# Editing a minibinder against V-type ATP synthase subunit F

The target is V-type ATP synthase subunit F from Candidatus Thermoplasmatota.

Target sequence: MKVVVIGDEDTAALFRFAGAGEVIVADEDVGEKFDKVVEDGEVAIVLITERVADKIARKIEKVKLQRELPVIVEIPDKKGKAEGREDSVEKLVKRAVGVEV

Starting binder sequence: MSKKEKRRLALEKAALKYMEKSKELMRIYNELGPDNQEEVAEHREELLAEAQKEFDEVDEEWRKLQ

Predicted structure:
């Protein structure tokens, strides 16, 4: 069972040094790379930076509707939370503890 | 709640643990700076191994519910 990190170059460097599983630098083909990760079948968790997630938001939504795995968690990058965005971590916590509306 | 929804919720809890540990590691990396990268890797082993163990326990529990 695998964890994959998808993010900007700075985030990727951090997680590579930490050895957090497979790390993908988001570039022009991040949509294609995301599709391959979803189809891997051994990937359980995808950590993706909020700014990169915005670029492929439709693909992420489609996966969430069609698949149980991978669980997709949007994280802030070194620039912090994207403007106007609810904290993705807080949202996931609320859902996991049954506080969601 | 369906068995499928229960499994998804359990996996989301495990993913939260993984993300919490990842945020702690990012904080440590930022505090130590780029010159201390080997120390960051040592903290990774402690922090992420614990989260992985919890994820594996959730996955095993889910298989029993099938």
């Amino acid at each position: 069972m695998k964890v994959v990190v998808i993010g900007d170059e700075d985030t990727a460097a951090l997680f590579r040094f930490a050895g957090a599983g497979e790390v993908i630098v988001a570039d022009e083909d991040v949509g294609e790379k995301f599709d391959k990760v979803v189809e891997d079948g051994e990937v359980a968790i995808v950590l993706i930076t909020e700014r990169v997630a915005d670029k492929i938001a439709r693909k992420i939504e489609k996966v969430k509707l069609q698949r149980e795995l991978p669980v997709i968690v949007e994280i802030p990058d070194k620039k912090g939370k994207a403007e106007g965005r609810e904290d993705s971590v807080e949202k996931l916590v609320k859902r996991a503890v049954g506080v969601e509306v | 709640m369906s068995k499928k929804e229960k499994r998804r919720l359990a996996l989301e809890k495990a993913a939260l643990k993984y993300m919490e540990k990842s945020k702690e590691l990012m904080r440590i990396y930022n505090e130590l700076g780029p010159d201390n990268q080997e120390e960051v890797a040592e903290h990774r082993e402690e922090l992420l191994a614990e989260a992985q163990k919890e994820f594996d326990e959730v996955d095993e529990e889910w298989r029993k519910l099938q």

Every structure and outcome here is a computed prediction, untested by experiment.

## Round 1: Position 55

Does F to I at position 55 make the binder less effective at binding the target? No, it is predicted to be about equally effective.

The starting binder cannot be placed reliably on the target. In the variant, I55 on the binder's second helix lies against target M1 and I45, but trading one hydrophobic side chain for another brings no clear gain. The starting design remains the reference, the best design so far and the base for the next edit.

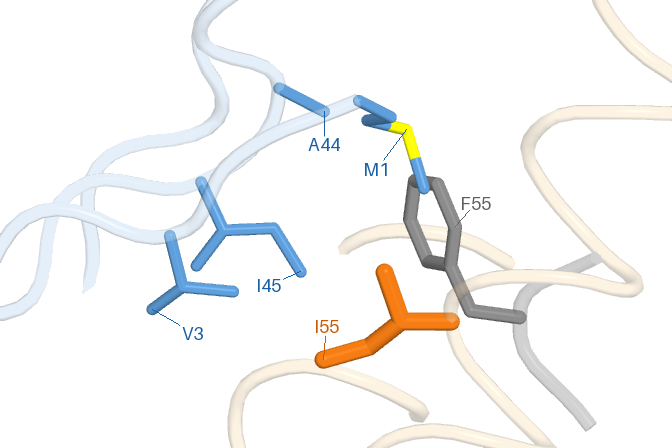
F to I at position 55, with the old side chain gray, the new one orange, and target M1, V3, A44 and I45 blue. Throughout, dashed lines are the polar contacts of just the one model drawn; the description keeps to bonds found in a majority of the models.

## Round 2: Position 11

Relative to the reference, does L to Y at position 11 give a tighter or a looser binder? Far tighter, by prediction.

With leucine there is no dependable binding arrangement. Now Y11, on the first helix, rests against target M1, A44 and L69. Its broad ring plausibly covers this nonpolar patch well enough to anchor the binder. This variant becomes the reference.

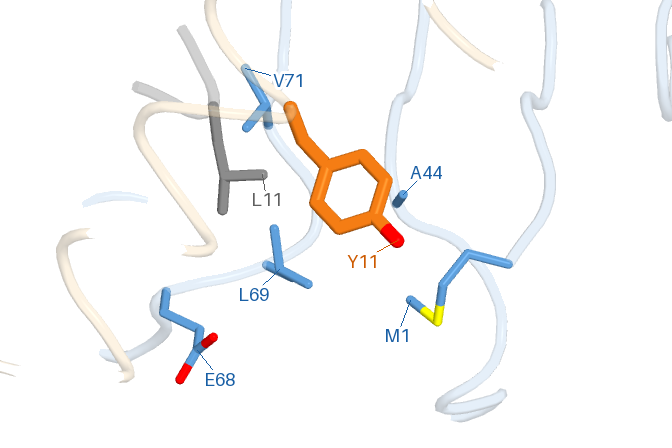
L to Y at position 11, with target M1, A44, E68, L69 and V71.

## Round 3: Position 63

Which way does R to F at position 63 shift affinity? Downward; predicted affinity drops.

Neither side chain makes lasting contact with the target from this binder loop. The binder sits differently after the edit, but local contacts do not explain the loss. R63 stays.

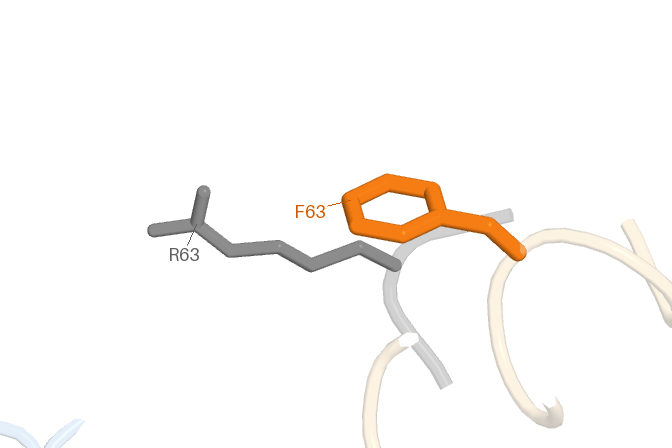
R to F at position 63, with the old binder overlaid on the new pose and no target residue near enough to draw.

## Round 4: Position 55

Does F to D at position 55 render the binder less effective? Yes, it is predicted to be far less effective.

In the reference, binder F55 nestles among target M1, K2, V3, A44 and I45. With aspartate, no reliable placement emerges. A short, charged side chain probably suits this mostly nonpolar surface poorly, even with target K2 nearby. The edit is dropped.

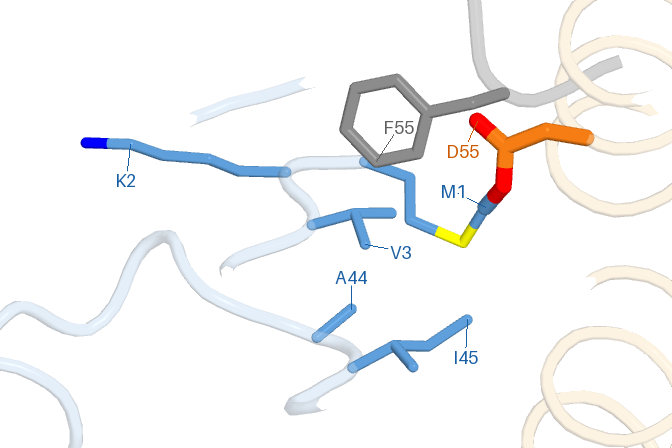
F to D at position 55, with target M1, K2, V3, A44 and I45.

## Round 5: Position 55

Is the binder tighter or looser with F to Q at position 55? Much looser, as modelled.

Glutamine is uncharged and longer than aspartate, yet giving up the ring's contacts around target V3 and I45 again leaves the placement uncertain. Negative charge alone therefore seems an incomplete explanation. Binder F55 stays.

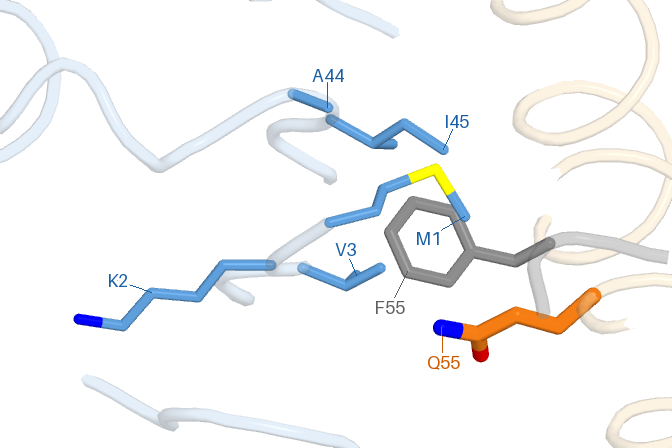
F to Q at position 55, with target M1, K2, V3, A44 and I45.

## Round 6: Position 29

In which direction does Y to S at position 29 move affinity? Neither; predicted affinity is about unchanged.

Y29, on the binder's first helix, leans on target K78, which serine only grazes. That contact appears to contribute little. With no gain, the reference stands.

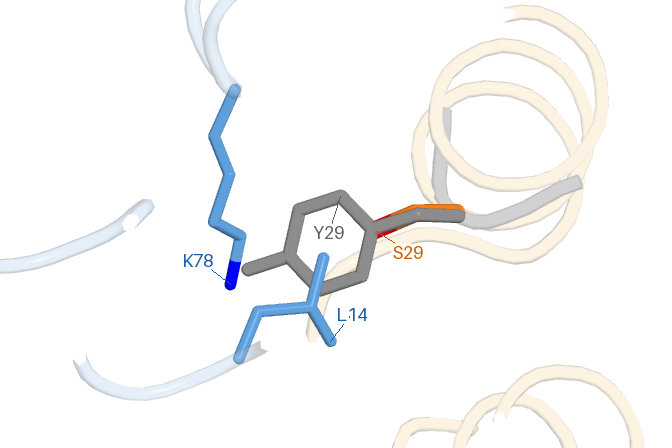
Y to S at position 29, with target L14 and K78.

## Round 7: Position 55

Does F to R at position 55 weaken binding? Yes, predicted binding is far weaker.

Arginine offers length, but the variant has no convincing fit to the target. Where the ring meets target M1, V3 and I45, a charged tip is probably costly to bury, and target K2 may repel it. The edit is discarded.

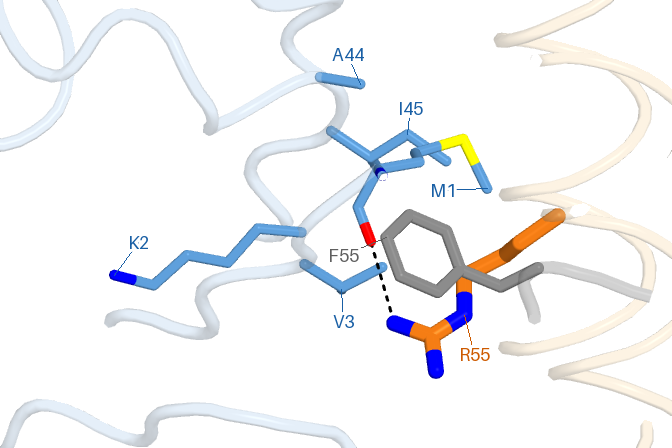
F to R at position 55, with target M1, K2, V3, A44 and I45.

## Round 8: Position 59

Does D to L at position 59 tighten or loosen binding? It is predicted to loosen it greatly.

D59, on the binder's second helix, touches target M1 and hydrogen-bonds to its backbone. Leucine's side chain cannot form that bond, and the binder's placement becomes uncertain. This spot seems to need a polar partner, so D59 is retained.

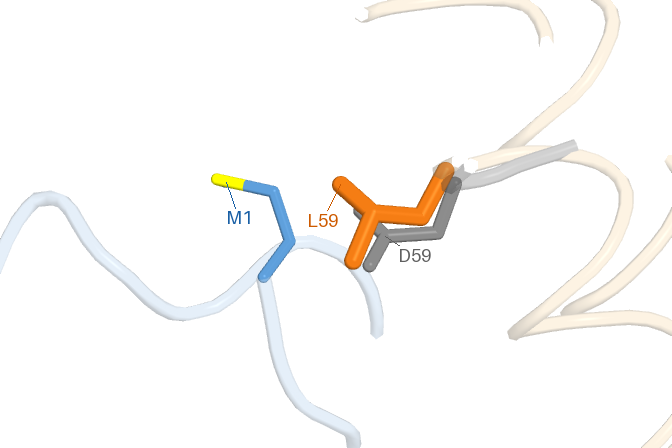
D to L at position 59 beside target M1, with the variant overlaid on the earlier pose.

## Round 9: Position 12

Where does E to G at position 12 take affinity? Neither up nor down; computed affinity stays about level.

E12, on the binder's first helix, lies against target V71, whereas glycine only brushes target V71, V89 and V93. The side chain seems dispensable, but removing it gains nothing, and the reference is unchanged.

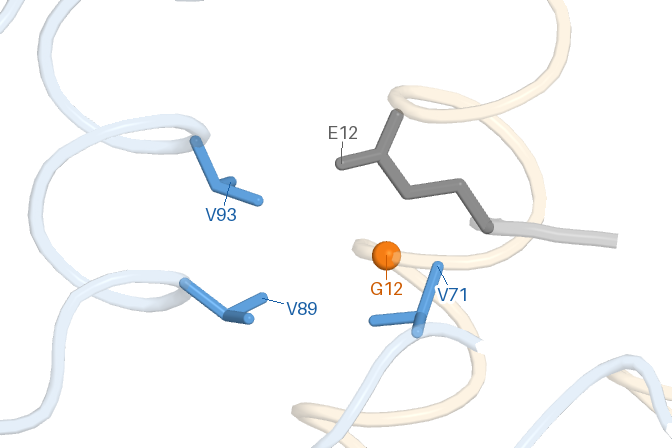
E to G at position 12, with target V71, V89 and V93.

## Round 10: Position 48

Does L to M at position 48 make the binder less effective? No, it is predicted to be more effective.

On the binder's second helix, leucine contacts target F15 and F17, while methionine settles against F17. Elsewhere, binder R7 gains a salt bridge with target E68. The flexible, unbranched methionine may let the helices seat better, so the benefit could be indirect. M48 joins Y11 in the reference.

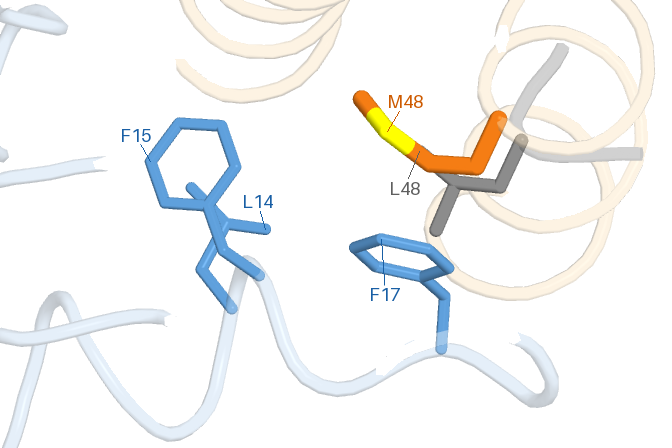
L to M at position 48, with target L14, F15 and F17.

## Round 11: Position 18

Compared with the reference, is the variant with Y to L at position 18 tighter or looser? Looser, the prediction says.

Both side chains reach from the first helix to target V3, F17, I45 and L47, but the salt bridge between binder R7 and target E68 disappears. The smaller leucine may fill this hydrophobic site less fully. The binder keeps Y18.

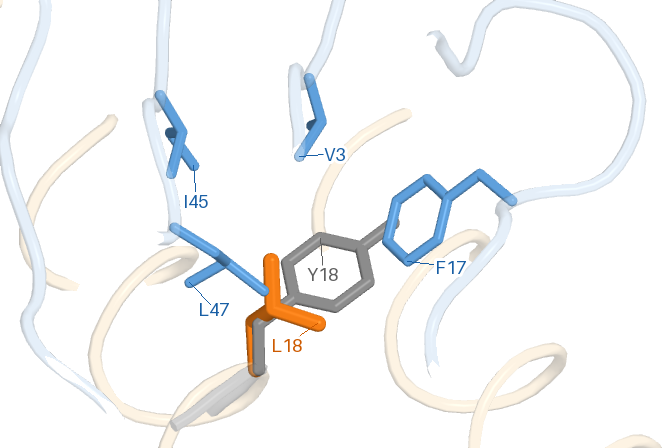
Y to L at position 18, with target V3, F17, I45 and L47 and the old binder overlaid on the new pose.

## Round 12: Position 55

With binder M48 in place, which way does F to D at position 55 shift affinity? Steeply downward, by prediction.

Removing the ring from target M1, K2, V3, A44 and I45 again leaves no trustworthy arrangement. The improvement at position 48 does not compensate, and binder F55 stays.

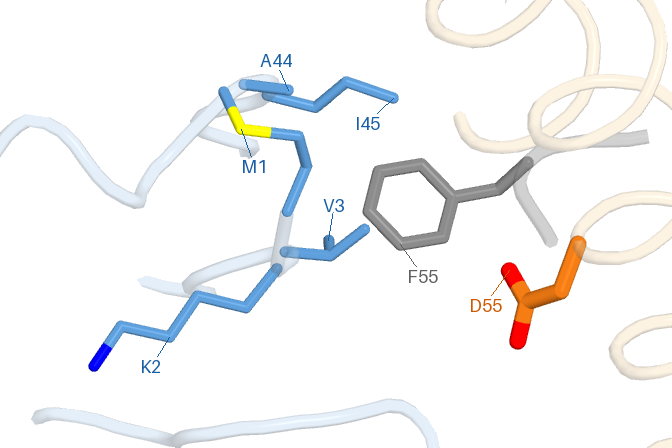
F to D at position 55, with target M1, K2, V3, A44 and I45.

## Round 13: Position 40

Does V to I at position 40 leave the binder less effective? No, it is modelled as far more effective.

Both residues, on the second helix, only skim target L14. Farther along, binder E45 gains contact with target F17 and a hydrogen bond to the backbone of target A18, while binder R7 leaves target L69. The extra carbon may adjust how the helix sits, bringing E45 into play. I40 is carried forward.

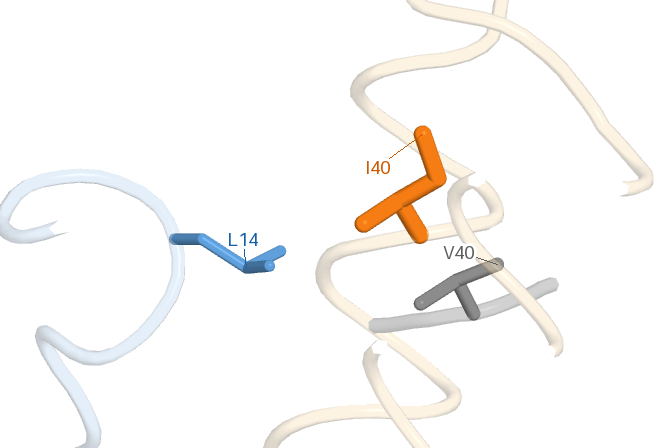
V to I at position 40, with target L14.

## Round 14: Position 4

Does K to A at position 4 yield a tighter or a looser binder? A looser one is expected.

Both side chains, early in the first helix, touch target E68, and binder R7 regains contact with target L69. The loss may come from removing a positive charge near the glutamate. Binder K4 is kept.

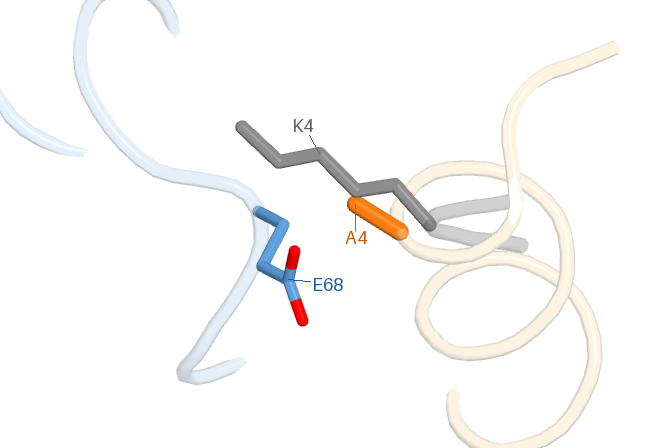
K to A at position 4, with target E68.

## Round 15: Position 52

Which way does Q to N at position 52 push affinity? Downward; predicted affinity falls sharply.

Q52, on the binder's second helix, rests on target G19. The shorter asparagine instead hydrogen-bonds to the backbone of target A18, and binder R7 and M48 pick up target L69 and A18, respectively. However, binder Y18 loses target F17, and binder R44 loses both target F15 and its bond to the target R16 backbone. These losses apparently outweigh the gains, so Q52 stays.

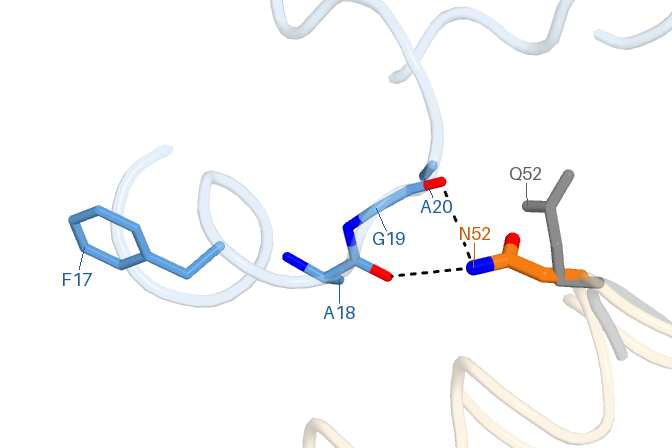
Q to N at position 52, with target F17, A18, G19 and A20.

## Round 16: Position 4

Does K to Q at position 4 make binding less effective? Yes, according to the prediction.

Lysine lies against target E68, while glutamine hardly reaches it. Alanine keeps that contact and also does worse, so the lost charge is the likelier common cause. The reference holds.

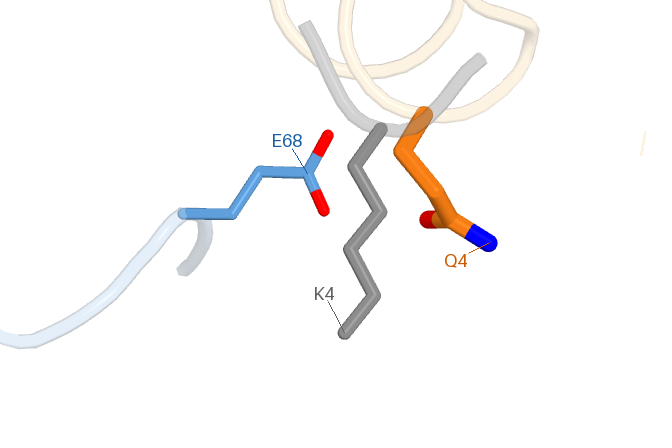
K to Q at position 4, with target E68.

## Round 17: Position 19

Is binding tighter or looser with M to F at position 19? Far looser, as computed.

M19, on the binder's first helix, lightly touches target V73, E74 and I75. Phenylalanine presses on target I75, P76 and V89, and the binder shifts. Its R7, R8 and L9 gain target L69, V71 and A96, respectively, but its Y18 loses target F17, I45 and L47. The rigid ring probably levers Y18 away from its site. The edit is rejected.

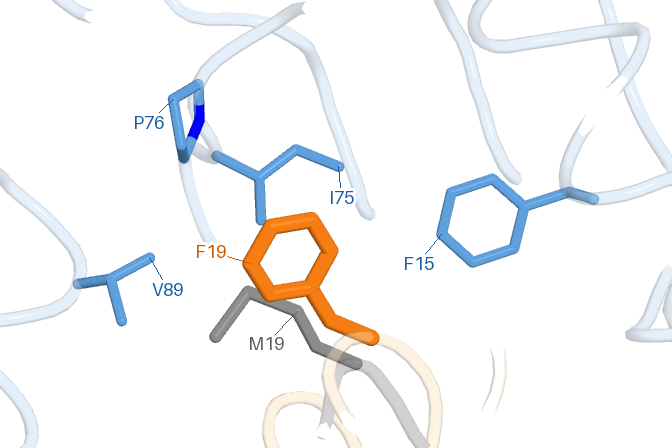
M to F at position 19, with target F15, I75, P76 and V89 and the old binder overlaid on the new pose.

## What the predictions favor

The best design combines L to Y at position 11, L to M at position 48 and V to I at position 40. It is predicted to bind far better than the start, with a confidently modelled interface.

Final binder sequence: MSKKEKRRLAYEKAALKYMEKSKELMRIYNELGPDNQEEIAEHREELMAEAQKEFDEVDEEWRKLQ

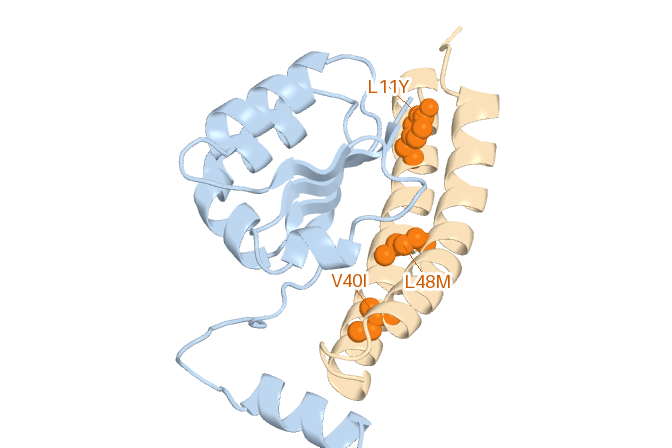
The final complex, with the target pale blue, the binder pale orange and the side chains that differ from the start as orange spheres.

The predictions favor aromatic binder residues on the target's hydrophobic surface: Y11 against M1, A44 and L69, Y18 against V3, F17, I45 and L47, and F55 around M1, V3 and I45. On the second helix, they prefer hydrophobic I40 and M48, whose benefits may come through contacts elsewhere.

They also favor polar partners for the target's backbone, with binder D59 bonding to M1, binder R44 to L14 and R16, and binder E45 to A18. Positive K4 and R7 on the binder suit target E68. Binder positions 12 and 29 each tolerate a smaller residue.

The edits to avoid, by these predictions, are polar or charged residues at binder position 55, leucine at 18 or 59, neutral residues at 4, a shorter amide at 52, and phenylalanine at 19 or 63.